The target is an Lsr2 family protein from Brevibacterium, and the sequence used here may represent a single domain. The site is a mostly helical surface that mixes acidic and polar side chains with small hydrophobic ones, bordered by a short stretch of strand.

Target sequence: MARALIESIADDLDGTPITSDDEGRSLRFTLDRVTYEIDLTHDHIDELATALQPFIAVARKRRVASSRQPRSHRDKEQLDAIRRWAREAGYEVSDHGRIPQAVEDAYSKAH

The binder is an antibody Fv, with VH and VL each numbered sequentially, and it starts as: VH: EVTLKESGPALVKPTQTLTLTCTFSGFSLSTFLMGVGWIRQPPGKALEWLANIFYSNNKYYNPSLKNRLTISKDTSKNQVVLTMTNMDPVDTATYYCARIYLLEIDVWGQGTMVTVSS VL: DIQMTQSPSSLSASVGDRVTITCLASEDIYLLLAWYQQKPGKAPKLLIYAANVLASGVPSRFSGSGSGTDYTLTISSLQPEDFATYYCQQDRSKVWTFGGGTKVEIK

Predicted structure:
């Protein structure tokens, strides 16, 4: 939430305030089975990406739920809105659980 | 298909400011870790990096030219602009813009030749 | 700044020869090195990134190797279309630097 939060987030490495998307953002990354969340300035995001690049270059890219899914808290309201839209659009969706990728893709195109 | 095209004057007089525009298509500069860079090459000489601008508006400049360079973007127009002040005949070169994706240059523009002479 | 020293500055070789070009960084660059091919009058083209990963569409006769400060581009069997100038470039730092280039001439 780089909005006026409201919530004033700060870079987790050095405490620099992040008050807008222009200054930084939250990221998620997963190492094996553990997902971490970290708040970083864009300078530190660039450093993290640079450090990871040699590994990414040789890794096999997999189609998985993105570690950048809406913050680990894609909240119930957002999920319910997607489900409601999908039902109105004719998709089959359950009342809970994962939303099918086809539905998420369609939702993203429409919005 | 990703393309980039450089535009600007072919001839500039010494001391003038050069403004180059990179117009691109096939990608958006709002995409995470997307960037555009500028590289030049004097005739018969090696490549020299000038500046990068990223999706975040982070900007990086060649330190030997830092006081002469300004890079900016207009994401809605798919354009990146480089300005270089106080041009000199030694700045005569082909100027390229290039896409940076996941921190790698993967697509280059055709280049535009800029000659600096009186 | 990280200086990139590329050698040789030029070489001549025959079709079918094995050609190696070296690039020496002034400090560790942790595999953050790219190789570009540039033919006369054309823009450069990415050959290899992350020191040893072939870019899409690049023939398998090209390979990269090295670590630390020492990196090598190898063409295992030189072809007529490989006449070009080759450049290394480090992206370890936010200040990018290119090597001086190696011109490969085919006899």
């Amino acid at each position: 939430m780089a909005r006026a939060l409201i919530e004033s987030i700060a870079d987790d490495l050095d405490g620099t305030p992040i008050t807008s998307d222009d200054e930084g953002r939250s990221l998620r990354f997963t190492l094996d089975r553990v997902t971490y969340e970290i708040d970083l300035t864009h300078d530190h995001i660039d450093e993290l990406a640079t450090a990871l690049q040699p590994f990414i270059a040789v890794a096999r890219k997999r189609r998985v739920a993105s570690s950048r899914q809406p913050r680990s808290h894609r909240d119930k309201e957002q999920l319910d809105a997607i489900r409601r839209w999908a039902r109105e659009a004719g998709y089959e969706v359950s009342d809970h659980g994962r939303i099918p990728q086809a539905v998420e893709d369609a939702y993203s195109k429409a919005h | 298909e990703v393309t980039l095209k450089e535009s600007g004057p072919a001839l500039v007089k010494p001391t003038q400011t050069l403004t180059l525009t990179c117009t691109f298509s096939g990608f958006s500069l709002s995409t995470f870790l997307m960037g555009v860079g500028w590289i030049r090459q004097p005739p018969g000489k090696a490549l020299e990096w000038l500046a990068n601008i990223f999706y975040s508006n982070n900007k990086y400049y060649n330190p030997s030219l830092k006081n002469r360079l300004t890079i900016s973007k207009d994401t809605s127009k798919n354009q990146v602009v480089l300005t270089m002040t106080n041009m000199d005949p030694v700045d005569t070169a082909t100027y390229y813009c290039a896409r940076i994706y996941l921190l790698e240059i993967d697509v280059w523009g055709q280049g535009t030749m800029v000659t600096v002479s009186s | 700044d990280i200086q990139m020293t590329q050698s040789p500055s030029s070489l001549s070789a025959s079709v079918g020869d094995r050609v190696t070009i070296t690039c020496l960084a002034s400090e560790d660059i942790y595999l953050l090195l790219a190789w570009y091919q540039q033919k006369p009058g054309k823009a450069p083209k990415l050959l290899i990134y992350a020191a040893n990963v072939l870019a899409s569409g690049v023939p398998s006769r090209f390979s990269g190797s090295g670590s630390g400060t020492d990196y090598t581009l190898t063409i295992s069997s030189l072809q007529p279309e490989d006449f070009a100038t080759y450049y290394c470039q480090q992206d370890r730092s936010k200040v990018w630097t290119f090597g001086g280039g190696t011109k490969v001439e085919i006899k």

All structures here are computed, as is every judgment of whether a change strengthens, weakens or preserves binding; nothing is measured.

Q: What happens when the starting design takes VH Tyr60Thr and VL Lys94Arg?

A: VH Tyr60 hydrogen-bonds to the target's Asp46, while VL Lys94 only grazes Asp46 and Glu47. Predicted binding is reduced, and the complex cannot be modelled reliably. Threonine is probably too short to reach Asp46 as tyrosine does, though the arginine may share the blame.

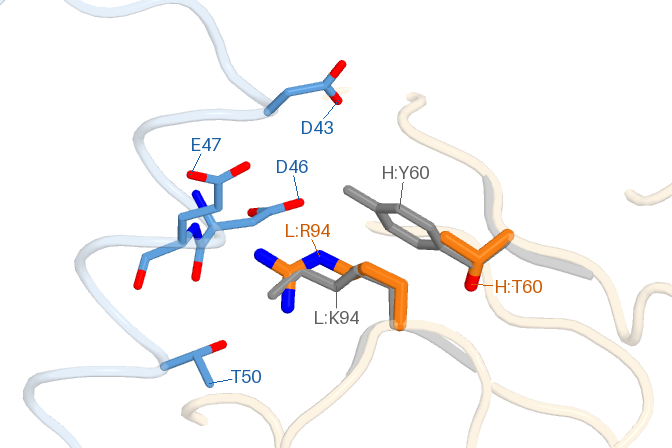
VL Lys94Arg and VH Tyr60Thr overlaid on the earlier pose, with old side chains gray, new ones orange, and target Asp43, Asp46, Glu47 and Thr50 blue. Here and below, any dashes link polar atoms that lie close in one sampled model; the text follows the consensus of the predictions, so the two can differ.

Q: How does a design with VH Ser56Thr, VH Leu103Tyr and VL Val53Thr fare?

A: VH Ser56 rests against target His42, VH Leu103 against Ala49 and Thr50, and VL Val53 against Ala57. Computed binding goes down, leaving no dependable picture of the contacts. A bulky tyrosine could crowd the helix, and threonine puts a hydroxyl at the nonpolar Ala57 contact, but the three effects cannot be separated.

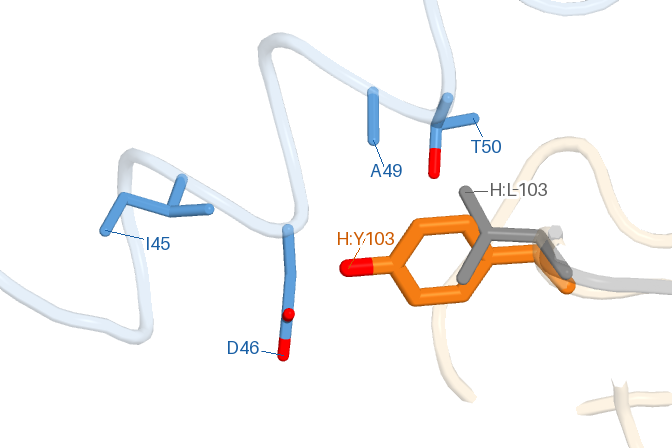
VH Leu103Tyr overlaid on the earlier pose, beside target Ile45, Asp46, Ala49 and Thr50.

Q: What about VH Ser56Gly with VL Val53Ile and VL Lys94Ala?

A: The serine meets target His42, the valine meets Ala57, and the lysine brushes Asp46 and Glu47. The combination is expected to hurt binding, and the binder's placement becomes uncertain. Losing the serine side chain, or a positive charge near two acidic residues, could be responsible.

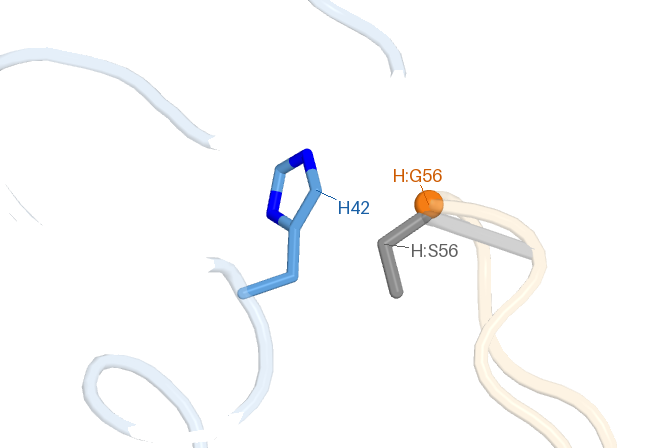
VH Ser56Gly overlaid on the earlier pose, beside target His42.

Q: What follows from pairing VH Ser56Asn with VL Arg92Gly?

A: VH Ser56, in CDR-H2, lies against target His42, and VL Arg92, in CDR-L3, just reaches Thr50. Predicted affinity falls, and no clear binding mode emerges. Asparagine may fit poorly where serine sits, or glycine may loosen CDR-L3.

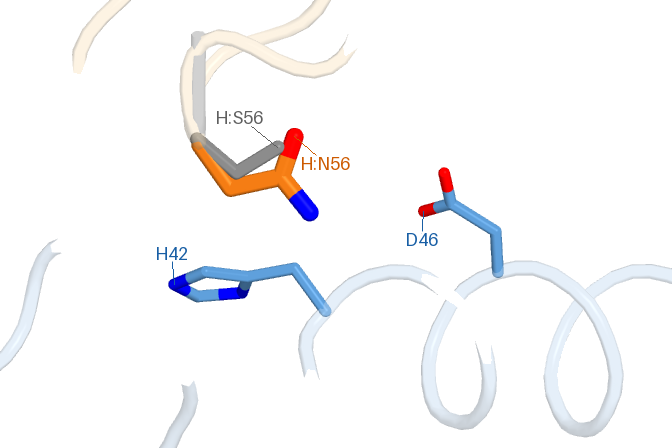
VH Ser56Asn overlaid on the earlier pose, near target His42 and Asp46.

Q: What does VL Tyr49Phe do alone?

A: This framework tyrosine leans on target Ala57. Predicted binding is essentially unchanged, so the starting design remains the current lead. Phenylalanine keeps the contact, and VL Leu32 picks up one with target Thr50. The tyrosine's hydroxyl appears dispensable, as expected for a ring resting on a methyl group.

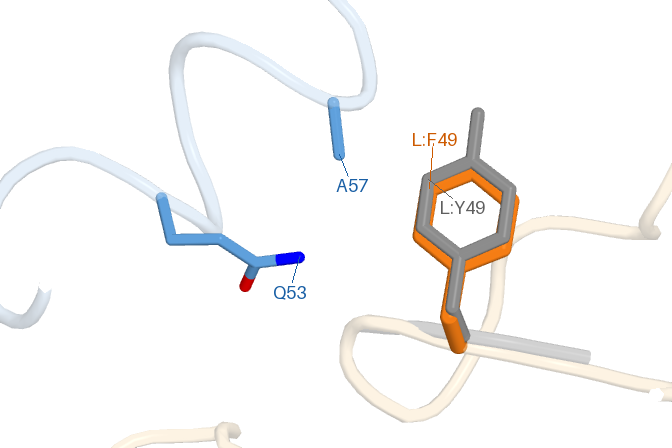
VL Tyr49Phe with target Gln53 and Ala57.

Q: And if VL Tyr49Phe comes with VH Tyr60Asn and VH Glu104Tyr?

A: VL Tyr49 touches target Ala57, VH Tyr60 hydrogen-bonds to Asp46, and VH Glu104 both packs against Gln53 and hydrogen-bonds to it. This set is predicted to diminish binding, and its contacts cannot be assigned with confidence. Since the phenylalanine is neutral alone, suspicion falls on the VH changes, which each replace a hydrogen-bonding partner.

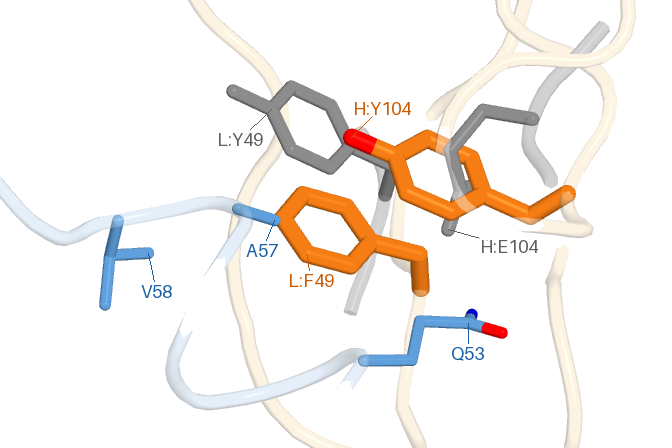
VH Glu104Tyr and VL Tyr49Phe with target Gln53, Ala57 and Val58.

Q: What is the effect of VH Phe32Asp plus VL Lys94His?

A: VH Phe32, in CDR-H1, nestles among target Arg25, Leu27 and Ile45, where strand meets helix. VL Lys94 skims Asp46 and Glu47. Computed binding goes down, with no trustworthy model of the complex. Aspartate might pair with Arg25, but burying its charge against Leu27 and Ile45 is probably costly. The histidine may also contribute.

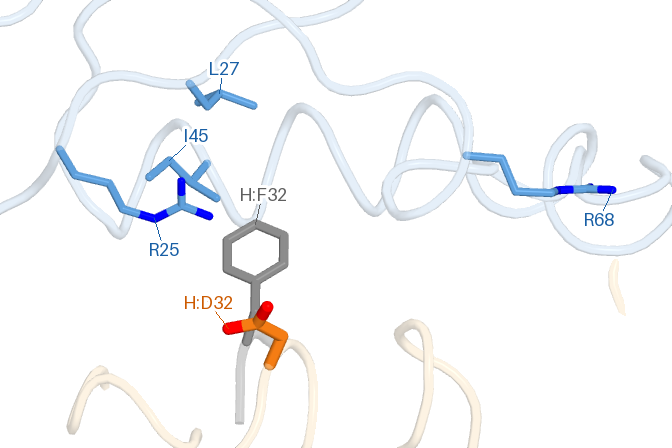
VH Phe32Asp with target Arg25, Leu27, Ile45 and Arg68.

Q: How do VH Glu104Val and VL Leu32Asn work together?

A: VH Glu104, in CDR-H3, hydrogen-bonds to and rests on target Gln53, while VL Leu32, in CDR-L1, lies against Gln53 and Pro54. Predicted affinity rises sharply, and this design becomes the current lead.

Valine keeps the packing against Gln53 without the hydrogen bond. The asparagine hydrogen-bonds to the backbone of target Thr50, and VL Ala50 now meets Pro54. Plausibly the pair avoids the cost of partly burying a carboxylate while adding a well-placed neutral hydrogen bond, although neither change is tested alone.

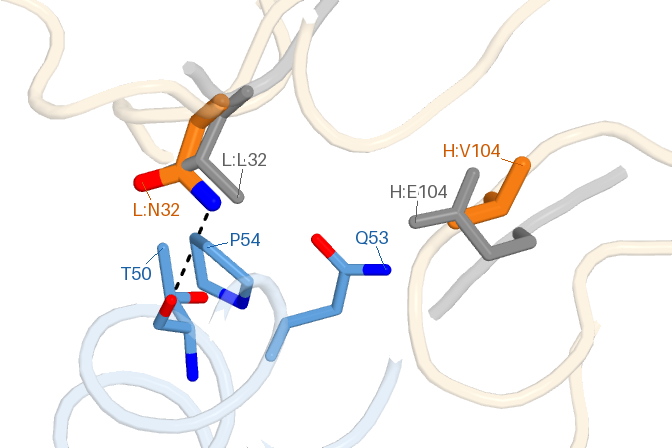
VL Leu32Asn and VH Glu104Val with target Thr50, Gln53 and Pro54.

Q: What does VH Leu33Arg do to the current lead?

A: The leucine, in CDR-H1, covers target Ala49. Predicted binding is greatly reduced, and the binder no longer settles into a clear position. Alanine offers only a small nonpolar surface, so a long, charged arginine probably cannot be accommodated, even with target Asp46 nearby.

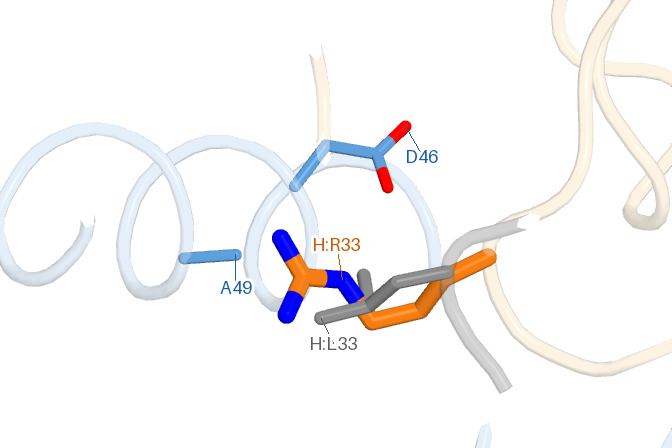
VH Leu33Arg with target Asp46 and Ala49.

Q: What about VL Asn52Ile?

A: This CDR-L2 asparagine makes only glancing contact with target Val58. The change is predicted to boost binding and joins the current lead. Isoleucine packs against Val58, and matching one branched hydrocarbon with another likely extends the hydrophobic contact next to target Ala57.

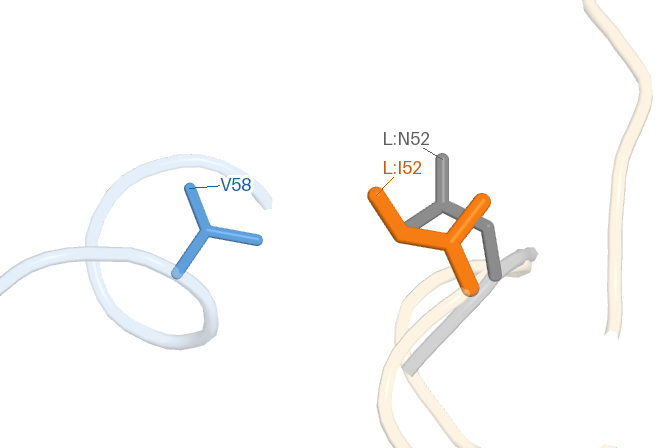
VL Asn52Ile with target Val58.

Q: How does VL Leu31Tyr compare?

A: The leucine, in CDR-L1, sits against target Pro54. Computed binding holds about level, and the change is not kept. Tyrosine touches the same proline, so its larger ring seems to find nothing extra to use.

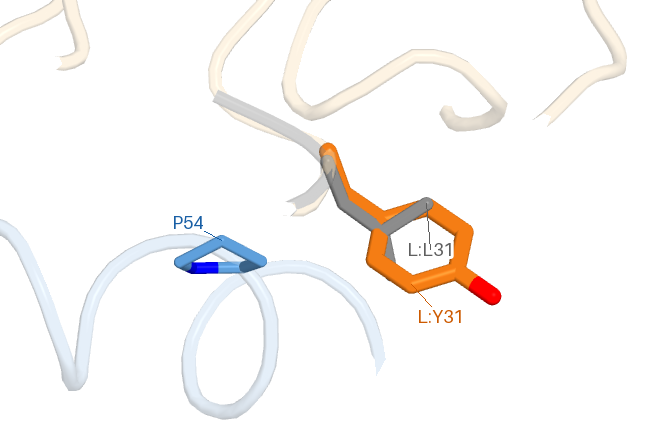
VL Leu31Tyr with target Pro54.

Q: What happens with VH Phe32Val and VH Ser56Gln?

A: In the current lead, VH Phe32 contacts target Leu27 and Ile45, and VH Ser56 contacts His42. Predicted affinity falls steeply, and the bound arrangement is unresolved. Valine is hydrophobic but may be too short to replace the ring, while glutamine may be too long beside His42.

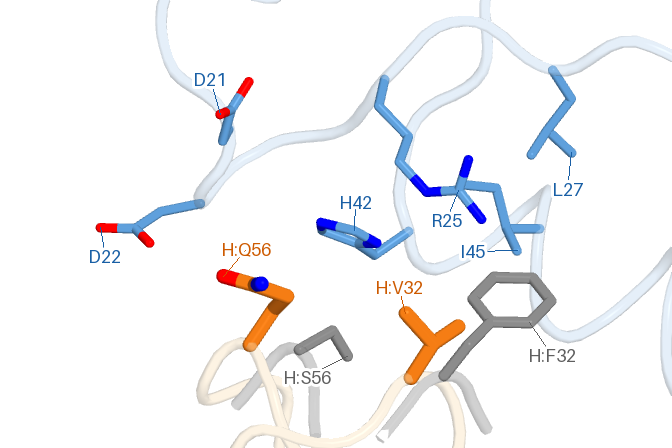
VH Ser56Gln and VH Phe32Val with target residues including Arg25, Leu27, His42 and Ile45.

Q: What comes of VH Asn58Lys with VL Val53Ser?

A: VH Asn58, in CDR-H2, rests on target His42 and hydrogen-bonds to its backbone, as well as to Asp43 and Asp46. VL Val53 covers target Ala57. The pair is expected to hurt binding badly.

Lysine forms a salt bridge with Asp43 but gives up the other interactions. Serine scarcely reaches Ala57 and Val58, and VL Asn32 loses its contact with target Pro54. A charge pair apparently cannot repay the lost hydrogen bonds and packing.

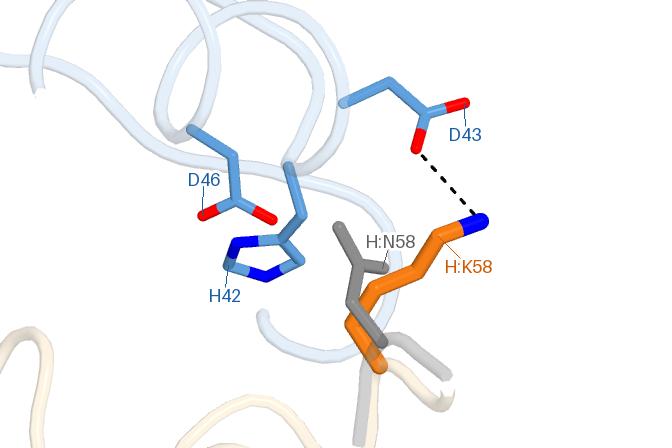
VH Asn58Lys with target His42, Asp43 and Asp46.

Q: And VH Asn58His by itself?

A: This replaces the same asparagine, with its links to target His42, Asp43 and Asp46. Predicted binding is about the same, and the current lead keeps asparagine.

Histidine retains the His42 packing and the Asp46 hydrogen bond. VH Tyr55 gains contact with His42, while VH Ser56 and VH Tyr60 gain hydrogen bonds to His42 and Asp43, respectively. VL Asn32 and VL Lys94 lose their packing against target Pro54 and Glu47. These gains and losses seem to cancel.

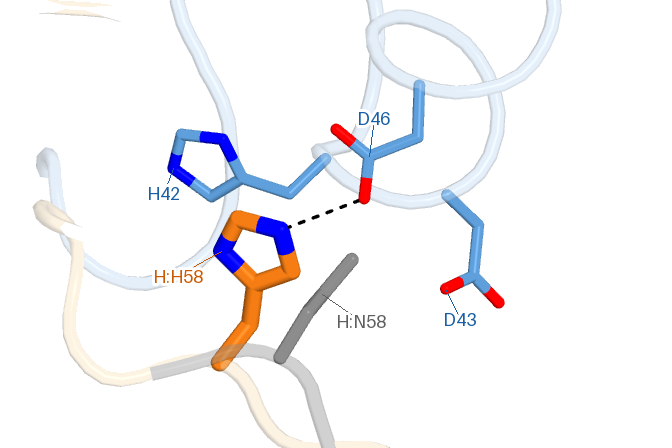
VH Asn58His with target His42, Asp43 and Asp46.

Q: How does a design with VH Leu103Met, VH Val104Ile and VL Leu31Gly fare?

A: VH Leu103 touches target Ala49 and Thr50, VH Val104 touches Gln53, and VL Leu31 touches Pro54. Predicted binding is improved, and all three changes pass into the current lead.

Methionine lies against Asp46 and Ala49, isoleucine stays on Gln53, and glycine only brushes Gln53 and Pro54. VL Asp91 gains a hydrogen bond to Gln53. CDR-H3 may now fit the helix more closely, but the credit belongs to the group.

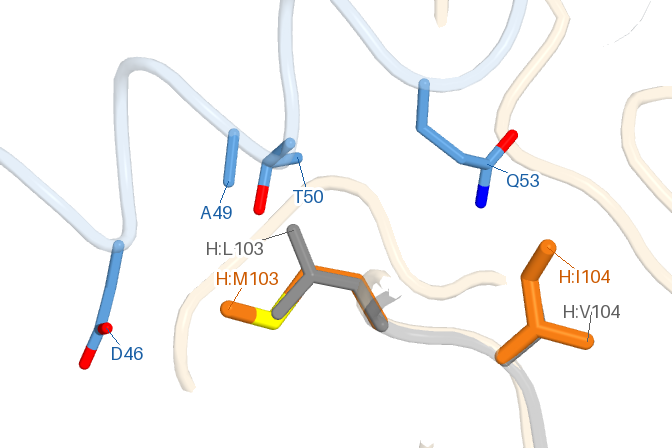
VH Leu103Met and VH Val104Ile, with the old binder overlaid on the new pose, beside target Asp46, Ala49, Thr50 and Gln53.

Q: What do VH Ser56Thr and VH Ile104Leu do together?

A: The serine sits on target His42 and the isoleucine on Gln53. Computed binding goes down. Threonine still meets His42, but leucine hardly reaches Gln53. VH Asn58 loses its hydrogen bond to the His42 backbone, although VH Tyr60 gains one to target Asp43. Threonine's extra methyl may nudge CDR-H2, and VH position 104 may prefer a side chain that branches near the backbone, as valine and isoleucine do.

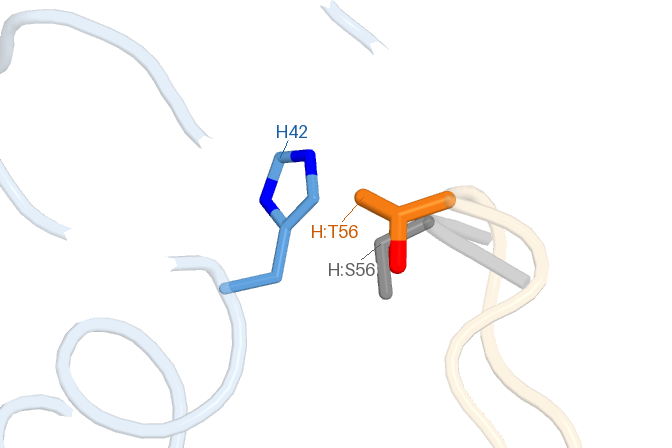
VH Ser56Thr with target His42.

Q: What is the effect of VH Met103Gly with VL Gly31Arg?

A: The methionine lies against target Asp46 and Ala49, while the glycine is at the fringe of Gln53 and Pro54. Predicted affinity hardly moves, and neither change is kept. VH Gly103 has no lasting contact with the target, but VL Arg31 packs against Pro54 and VH Leu102 reaches target Ile56, which may offset the missing methionine.

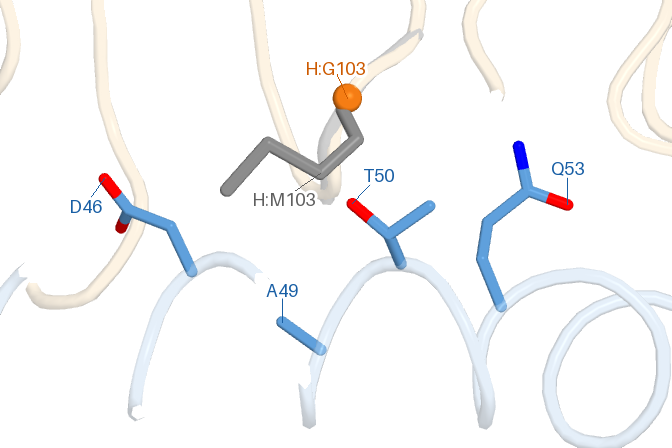
VH Met103Gly with target Asp46, Ala49, Thr50 and Gln53.

Q: Which design is best overall?

A: It differs from the start by VH Leu103Met, VH Glu104Ile, VL Leu31Gly, VL Leu32Asn and VL Asn52Ile. Its predicted binding is greatly improved over the start, and its interface is modelled with confidence.

Its sequence is: VH: EVTLKESGPALVKPTQTLTLTCTFSGFSLSTFLMGVGWIRQPPGKALEWLANIFYSNNKYYNPSLKNRLTISKDTSKNQVVLTMTNMDPVDTATYYCARIYLMIIDVWGQGTMVTVSS VL: DIQMTQSPSSLSASVGDRVTITCLASEDIYGNLAWYQQKPGKAPKLLIYAAIVLASGVPSRFSGSGSGTDYTLTISSLQPEDFATYYCQQDRSKVWTFGGGTKVEIK

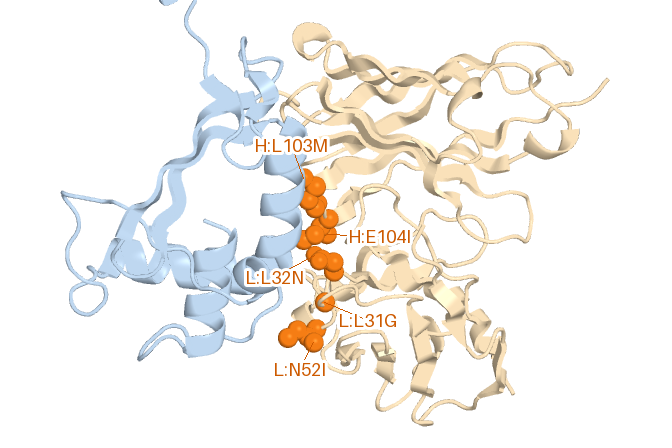
The whole final complex, with the target pale blue, the binder pale orange, and side chains that differ from the start as orange spheres.

Q: What does this target want from a binder?

A: Around target His42, Asp43 and Asp46, the predictions favor neutral polar side chains: a small serine at VH 56, asparagine or histidine at VH 58, and tyrosine at VH 60. On the nonpolar patches they favor hydrophobic cover, with VH Phe32 on target Leu27 and Ile45, VH Leu33 on Ala49, VL Val53 and an aromatic VL 49 on Ala57, and VL Ile52 on Val58.

Around target Thr50 and Gln53, they favor valine or isoleucine at VH 104 together with hydrogen bonds from VL Asn32 and VL Asp91. VL Lys94 adds a salt bridge to target Glu47 in the best design. VL 31 appears permissive, and VH 103 can lose its side chain when other contacts seem to compensate.

The clearest thing to avoid is arginine at VH 33. The predictions also disfavor shrinking VH Phe32 or VH Tyr60, replacing VH Ser56, putting lysine at VH 58 and making VL 53 polar, though these warnings all rest on designs with more than one change.